# A nanobody against a mixed acidic and nonpolar surface of LeuA

A surface that sets carboxylates beside nonpolar side chains poses a chemical problem for any binder. The nonpolar groups favor being covered, whereas the charged ones give up their water only at a cost. The target here, a Thermotogota protein containing the allosteric (dimerisation) domain of 2-isopropylmalate synthase LeuA, presented such a surface on a helix and its flanking strands.

Target sequence: MTDIKKLENIISQISGVIAARVVPDGDGISEIHVMADASKNSKQVVRDVETAIMASIGSKIDRKIISVAQMSSAHLPKQESRVTSLNIEEDGKKLVVTVTIDVGGESYTGSASGPKTSIQNLKTSALAVIDALEERTEGIFSVDDVRILTLAGKEFLICHITKSEGSEEVSLIGSAELIGDPMKAAASAALDVMLRV

Starting nanobody (VHH) sequence: EVQVVESGGGLVQPGGSLRLSCAASGFTSSVDNRRIAWYRQAPGNQHERVAIIYAEGRTNYPDSVKGRFTISRDNAKNTGYLQMNSLKSEDTAVYYCARRGLDESGNRFLWYWGQGTQVTVSS

All structures and outcomes described here were computed predictions, not experimental results. Residues are numbered sequentially along each chain, without an antibody numbering scheme.

At the start, binder R35, Y54 and R100 faced the acidic helix residues D131, E134 and E135 of the target. The binder's CDR3 loop covered target L127 and reached the strand around V143, while CDR1 met target V96 and S113. Each variant was made from, and compared with, the best binder so far, called the reference.

## 1. A55G

Binder A55, in CDR2, made only glancing contact with target S111. The binder bearing A55G was predicted to hold the target better than the starting design, and it became the reference.

G55 had no persistent partner, and binder F109 no longer rested against target A112. These contacts did not explain the gain, although glycine may have allowed the loop a more comfortable backbone conformation.

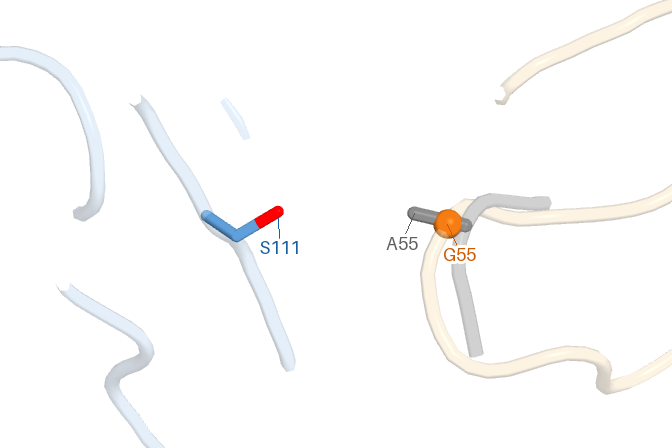
A55G is shown beside target S111, with the old side chain in gray, the new residue in orange and the target in blue. In every panel, a dashed line is a polar contact in that particular model; some don't hold up in repeat predictions, and the text doesn't count them.

## 2. T28D and S29Q

In CDR1, binder T28 grazed target K94, and binder S29 formed a hydrogen bond with target S113. There was reason to expect that T28D and S29Q together made binding weaker, so neither was kept.

D28 formed no salt bridge with the nearby lysine, and Q29 found no lasting contact. Binder D32 also lost its bond to the backbone of target S113. Disrupted hydrogen bonding was a plausible cause, but the effects of the two replacements could not be separated.

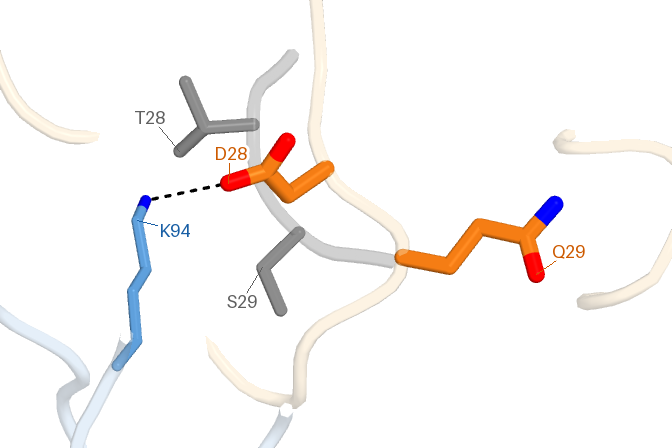
T28D and S29Q are shown with target K94, the old binder superimposed on the new pose.

## 3. D32N and E56Q

Binder D32 was hydrogen-bonded to the backbone and side chain of target S113, while binder E56 lay at the edge of target T109. Here D32N and E56Q were examined together. Predicted binding was essentially unaffected, and the reference stood.

N32 kept the backbone bond and otherwise lay against S113, and Q56 only brushed target T109 and E135. Binder T28 gained a backbone hydrogen bond with target K94 and binder V31 settled on target S111 and A112, but binder F109 left target D131. Gains and losses may have cancelled.

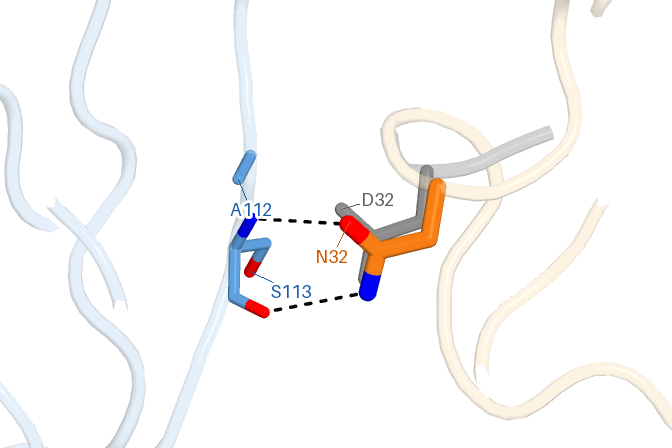
D32N is shown with target A112 and S113.

## 4. R100N

Binder R100, in CDR3, formed salt bridges with target D131 and E134. When R100N was introduced into the reference, computed binding was greatly weakened, and the replacement was dropped.

The variant could not be placed reliably on the target, so no new contacts could be assigned. Arginine can span carboxylates a helical turn apart, and asparagine presumably lacked both the reach and the charge to do so.

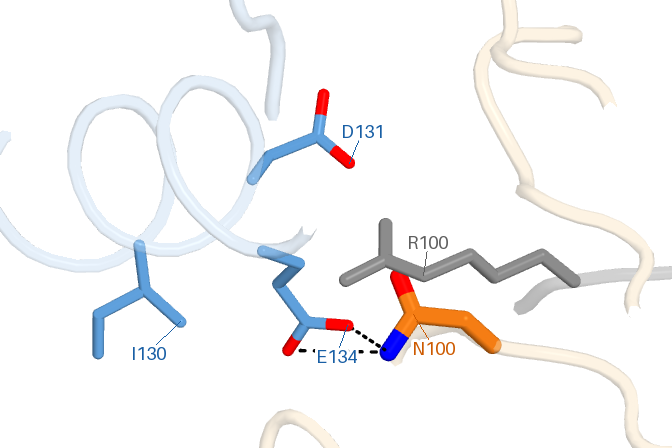
R100N is shown with target I130, D131 and E134.

## 5. L102F

Binder L102, also in CDR3, lay against target L127. The binder bearing L102F was predicted to hold the target far worse than the reference, and leucine stayed.

Again no dependable bound arrangement emerged. Since both side chains are nonpolar, shape was the likelier difficulty: a broad, rigid ring may not have fitted the space that leucine occupied.

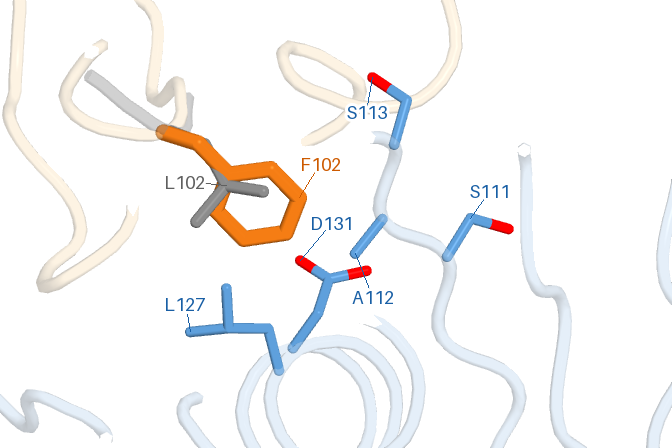
L102F is shown with target S111, A112, S113, L127 and D131, the old binder superimposed on the new pose.

## 6. G106A

Binder G106, in CDR3, lightly touched target K123 and L127. There was reason to expect that G106A made binding stronger, and this variant became the reference.

The binder shifted on the target, leaving A106 just within reach of target S142. Binder V31 moved from target V96 to S111 and A112, binder L102 also met A112, and binder D32 lost its hydrogen bonds to target S113. The methyl group itself touched little, so the benefit probably came through loop shape and the repacking around it.

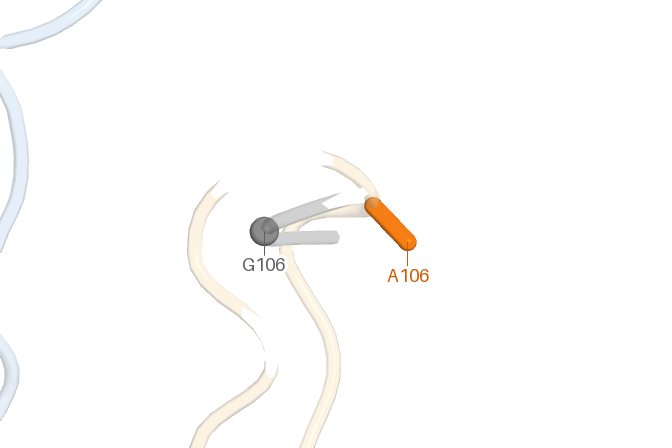
G106A is shown with no target residue close enough to be drawn.

## 7. E56S

Binder E56, in CDR2, now held its carboxylate close to that of target E135. Here E56S was examined. Modelled binding was enhanced, and the replacement was carried forward.

S56 made only slight contact with E135. Binder F109 gained packing against target I130, while binder R35 lost its salt bridge to target D131 and binder R108 and L110 left target I140. Relief of charge repulsion was the likely benefit. E56Q had removed the same charge without a net gain, but with a longer side chain, alongside D32N and before the pose shifted.

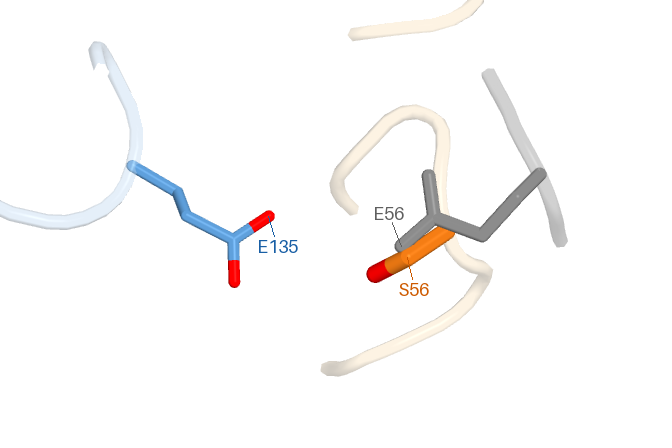
E56S is shown with target E135.

## 8. Y54F

Binder Y54, in CDR2, rested against target E135. When Y54F was introduced into the reference, predicted binding was left essentially unchanged, and tyrosine was retained.

F54 rested on the same glutamate, although binder F109 lost contact with target I130. The ring appeared sufficient at this position, with the hydroxyl contributing little.

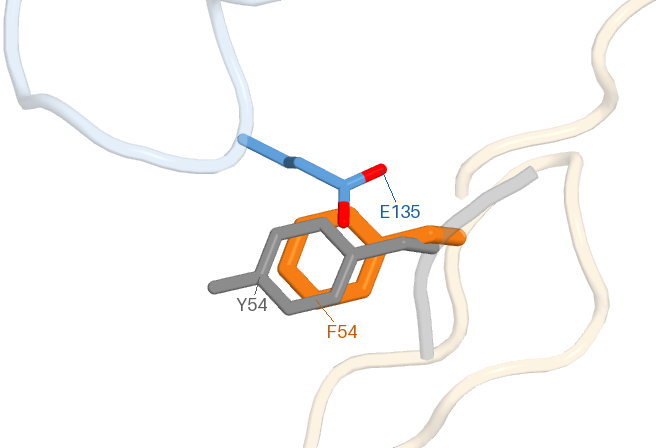
Y54F is shown with target E135.

## 9. R58Y

Binder R58, in CDR2, formed salt bridges with target E106 and E135. The binder bearing R58Y was predicted to bind far worse than the reference and was set aside.

Y58 merely skimmed E135, and binder L102 lost its packing against target S113. A neutral phenol cannot balance the charge of carboxylates, which probably accounted for much of the loss.

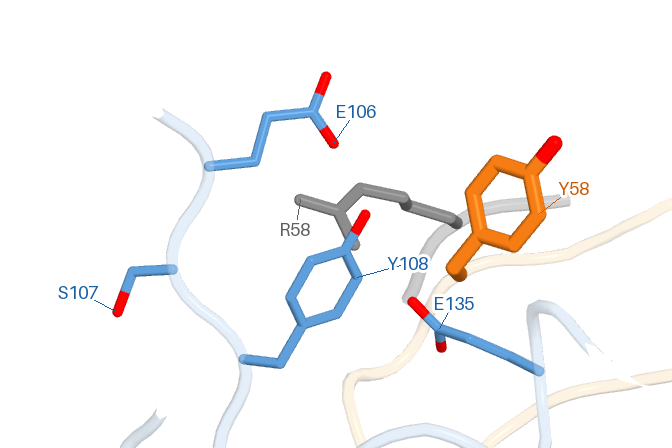
R58Y is shown with target E106, S107, Y108 and E135.

## 10. N33H

Binder N33, in CDR1, had no consistent contact with the target. There was reason to expect that N33H made binding neither stronger nor weaker, and the reference was unchanged.

H33 likewise found no partner. The position apparently tolerated the exchange because neither side chain took a real part in the interface.

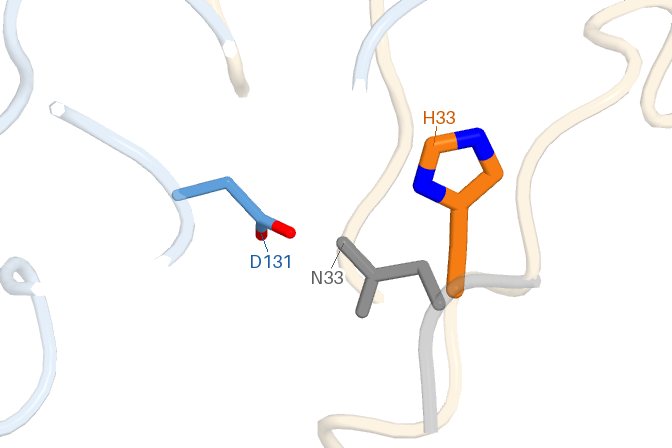
N33H is shown with target D131.

## 11. R35V and A106G

Binder R35, in CDR1, formed a salt bridge with target E134, and binder A106 grazed target S142. Here R35V was examined together with A106G, a return to the starting glycine. Predicted binding was enhanced, and both entered the reference.

V35 only brushed target D131 and E134, as G106 did target Q120 and L127. Binder R34 now paired with target D131, and binder D32 regained its hydrogen bonds to target S113. Binder L102 withdrew from target A112 and S113, and binder E104 from target K94.

A smaller residue at 35 may have let R34 reach the helix, while glycine may have allowed the D32 bonds that had vanished with G106A to return. Neither replacement could be credited alone.

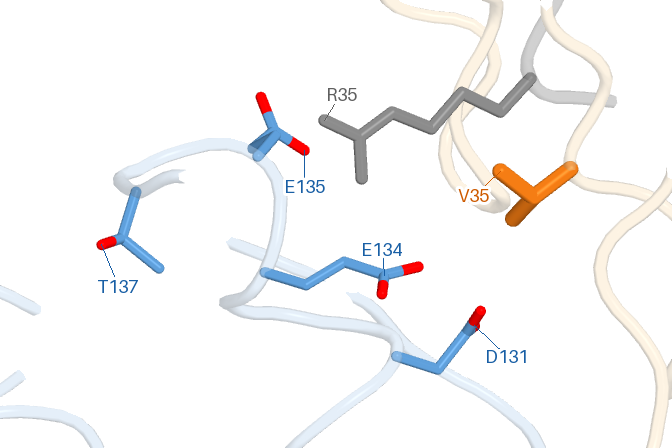
R35V is shown with target D131, E134, E135 and T137.

## 12. V31I and V35R

Binder V31 sat against target S111 and A112, and binder V35 lay at the margin of target D131 and E134. When V31I and V35R were introduced into the reference, computed binding was greatly weakened, and both valines were kept.

I31 contacted target V96 and S111. R35 formed salt bridges with target D131 and E134 and a hydrogen bond to the D131 backbone. However, binder R49 lost its salt bridge to target E138, binder Y54 left target E134, and binder F109 left target I140. The added bulk may have bought local contacts at the expense of the wider fit, though either replacement could have been responsible.

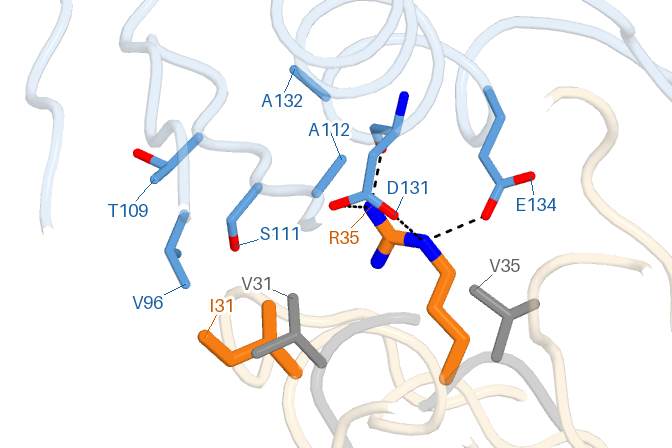
V31I and V35R are shown with target V96, T109, S111, A112, D131, A132 and E134.

## 13. Y54R

Binder Y54 by now lay across target E134 and E135. The binder bearing Y54R was predicted to hold the target less well than the reference and was not retained.

R54 touched E135 without forming a salt bridge. Binder R108 and L110 gained packing against target I140, but polar links were lost from binder D32, R34 and S56 to target S113, D131 and E135, respectively. Taken with the tolerance of phenylalanine, this suggested that the position suited an aromatic ring better than a positive charge, despite its acidic neighbors.

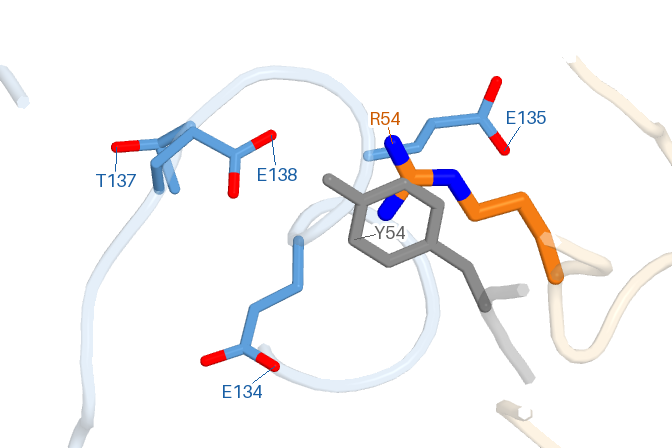
Y54R is shown with target E134, E135, T137 and E138.

## 14. V35I

Binder V35 made only marginal contact with target D131 and E134. There was reason to expect that V35I made binding much weaker, so valine remained.

I35 pressed against E134, and the salt bridges from binder R34 to target D131 and from binder R49 to target E138 disappeared. Binder V31 moved from target S111 to S113, and binder T28 gained a backbone hydrogen bond with target K94. One extra methylene group apparently sufficed to displace nearby ion pairs, consistent with the loss of the R49 bridge in the variant containing V35R.

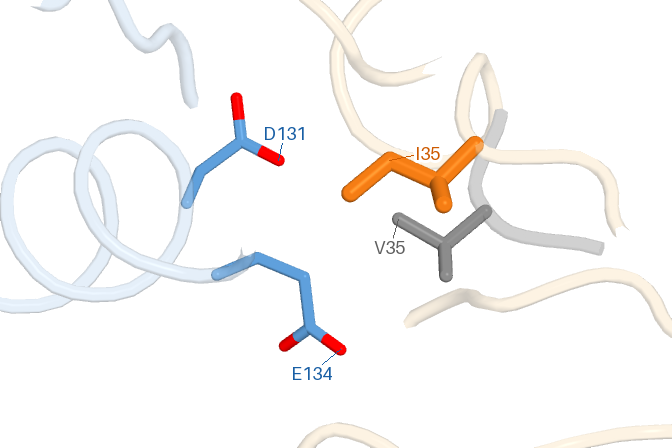
V35I is shown with target D131 and E134.

## 15. R108M

Binder R108, in CDR3, lay against target S142 and formed no salt bridge. Here R108M was examined. Predicted binding was sharply diminished, and arginine was kept.

M108 contacted target I140 as well as S142. Binder F109 shifted from target I140 to D131, binder S29 lost its hydrogen bond to target S113, and binder D32 lost its bond to that residue's backbone. The local contacts did not explain so large a loss. Arginine may have supported the loop's conformation or supplied longer-range attraction to the acidic surface.

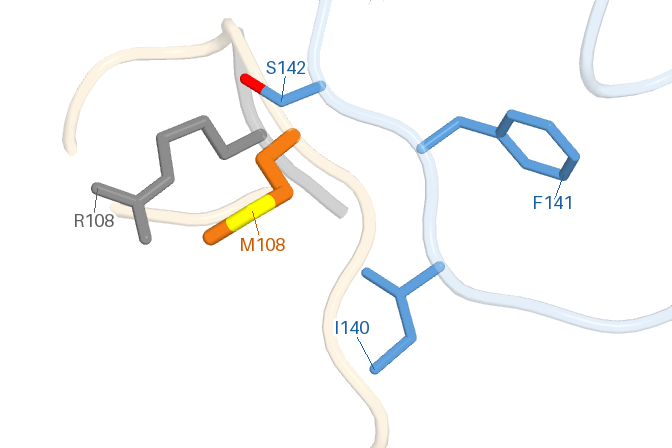
R108M is shown with target I140, F141 and S142.

## What the target favored

The best design was variant 11, which differed from the start by R35V, A55G and E56S. It was predicted to bind far better than the starting nanobody, and its interface was modelled with confidence.

Final sequence: EVQVVESGGGLVQPGGSLRLSCAASGFTSSVDNRVIAWYRQAPGNQHERVAIIYGSGRTNYPDSVKGRFTISRDNAKNTGYLQMNSLKSEDTAVYYCARRGLDESGNRFLWYWGQGTQVTVSS

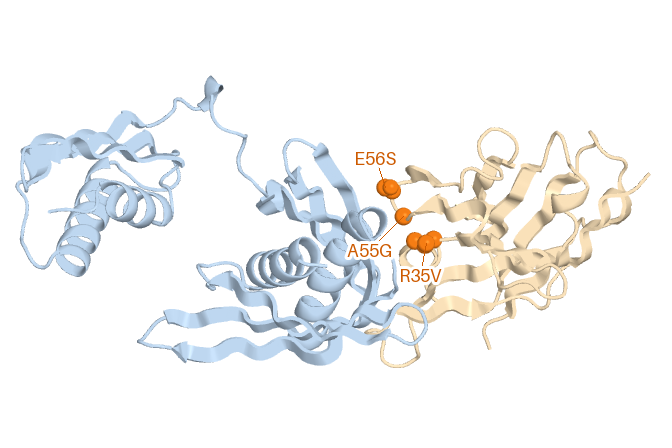
The final complex is shown with the target in pale blue, the binder in pale orange and the side chains that differ from the start as orange spheres.

The predictions favored arginines placed to reach the target's carboxylates: binder R100 against D131 and E134, and binder R58 against E135. Binder R34 and framework R49 added bridges to target D131 and E138, although neither was varied. Beside these charges, the preferred binder residues were an aromatic ring at 54, glycine at 55, a small neutral side chain at 56 and a compact valine at 35.

In CDR3, the predictions favored leucine at 102 against target L127 and arginine at 108 against target S142. Binder F109 covered target L127, I130 and I140, and the backbones of binder N107 and F109 bonded to those of target V143 and F141, though these binder positions went untested. In CDR1, the best design kept short polar residues at 29 and 32 for target S113 and valine at 31 over target S111 and A112.

The changes to avoid were removal of the binder's arginines at 58, 100 or 108, added bulk at 35 or 102, an acid at 56 and arginine in place of the ring at 54. Charge complementarity appeared to help only where the side chain also fitted without disturbing its neighbors.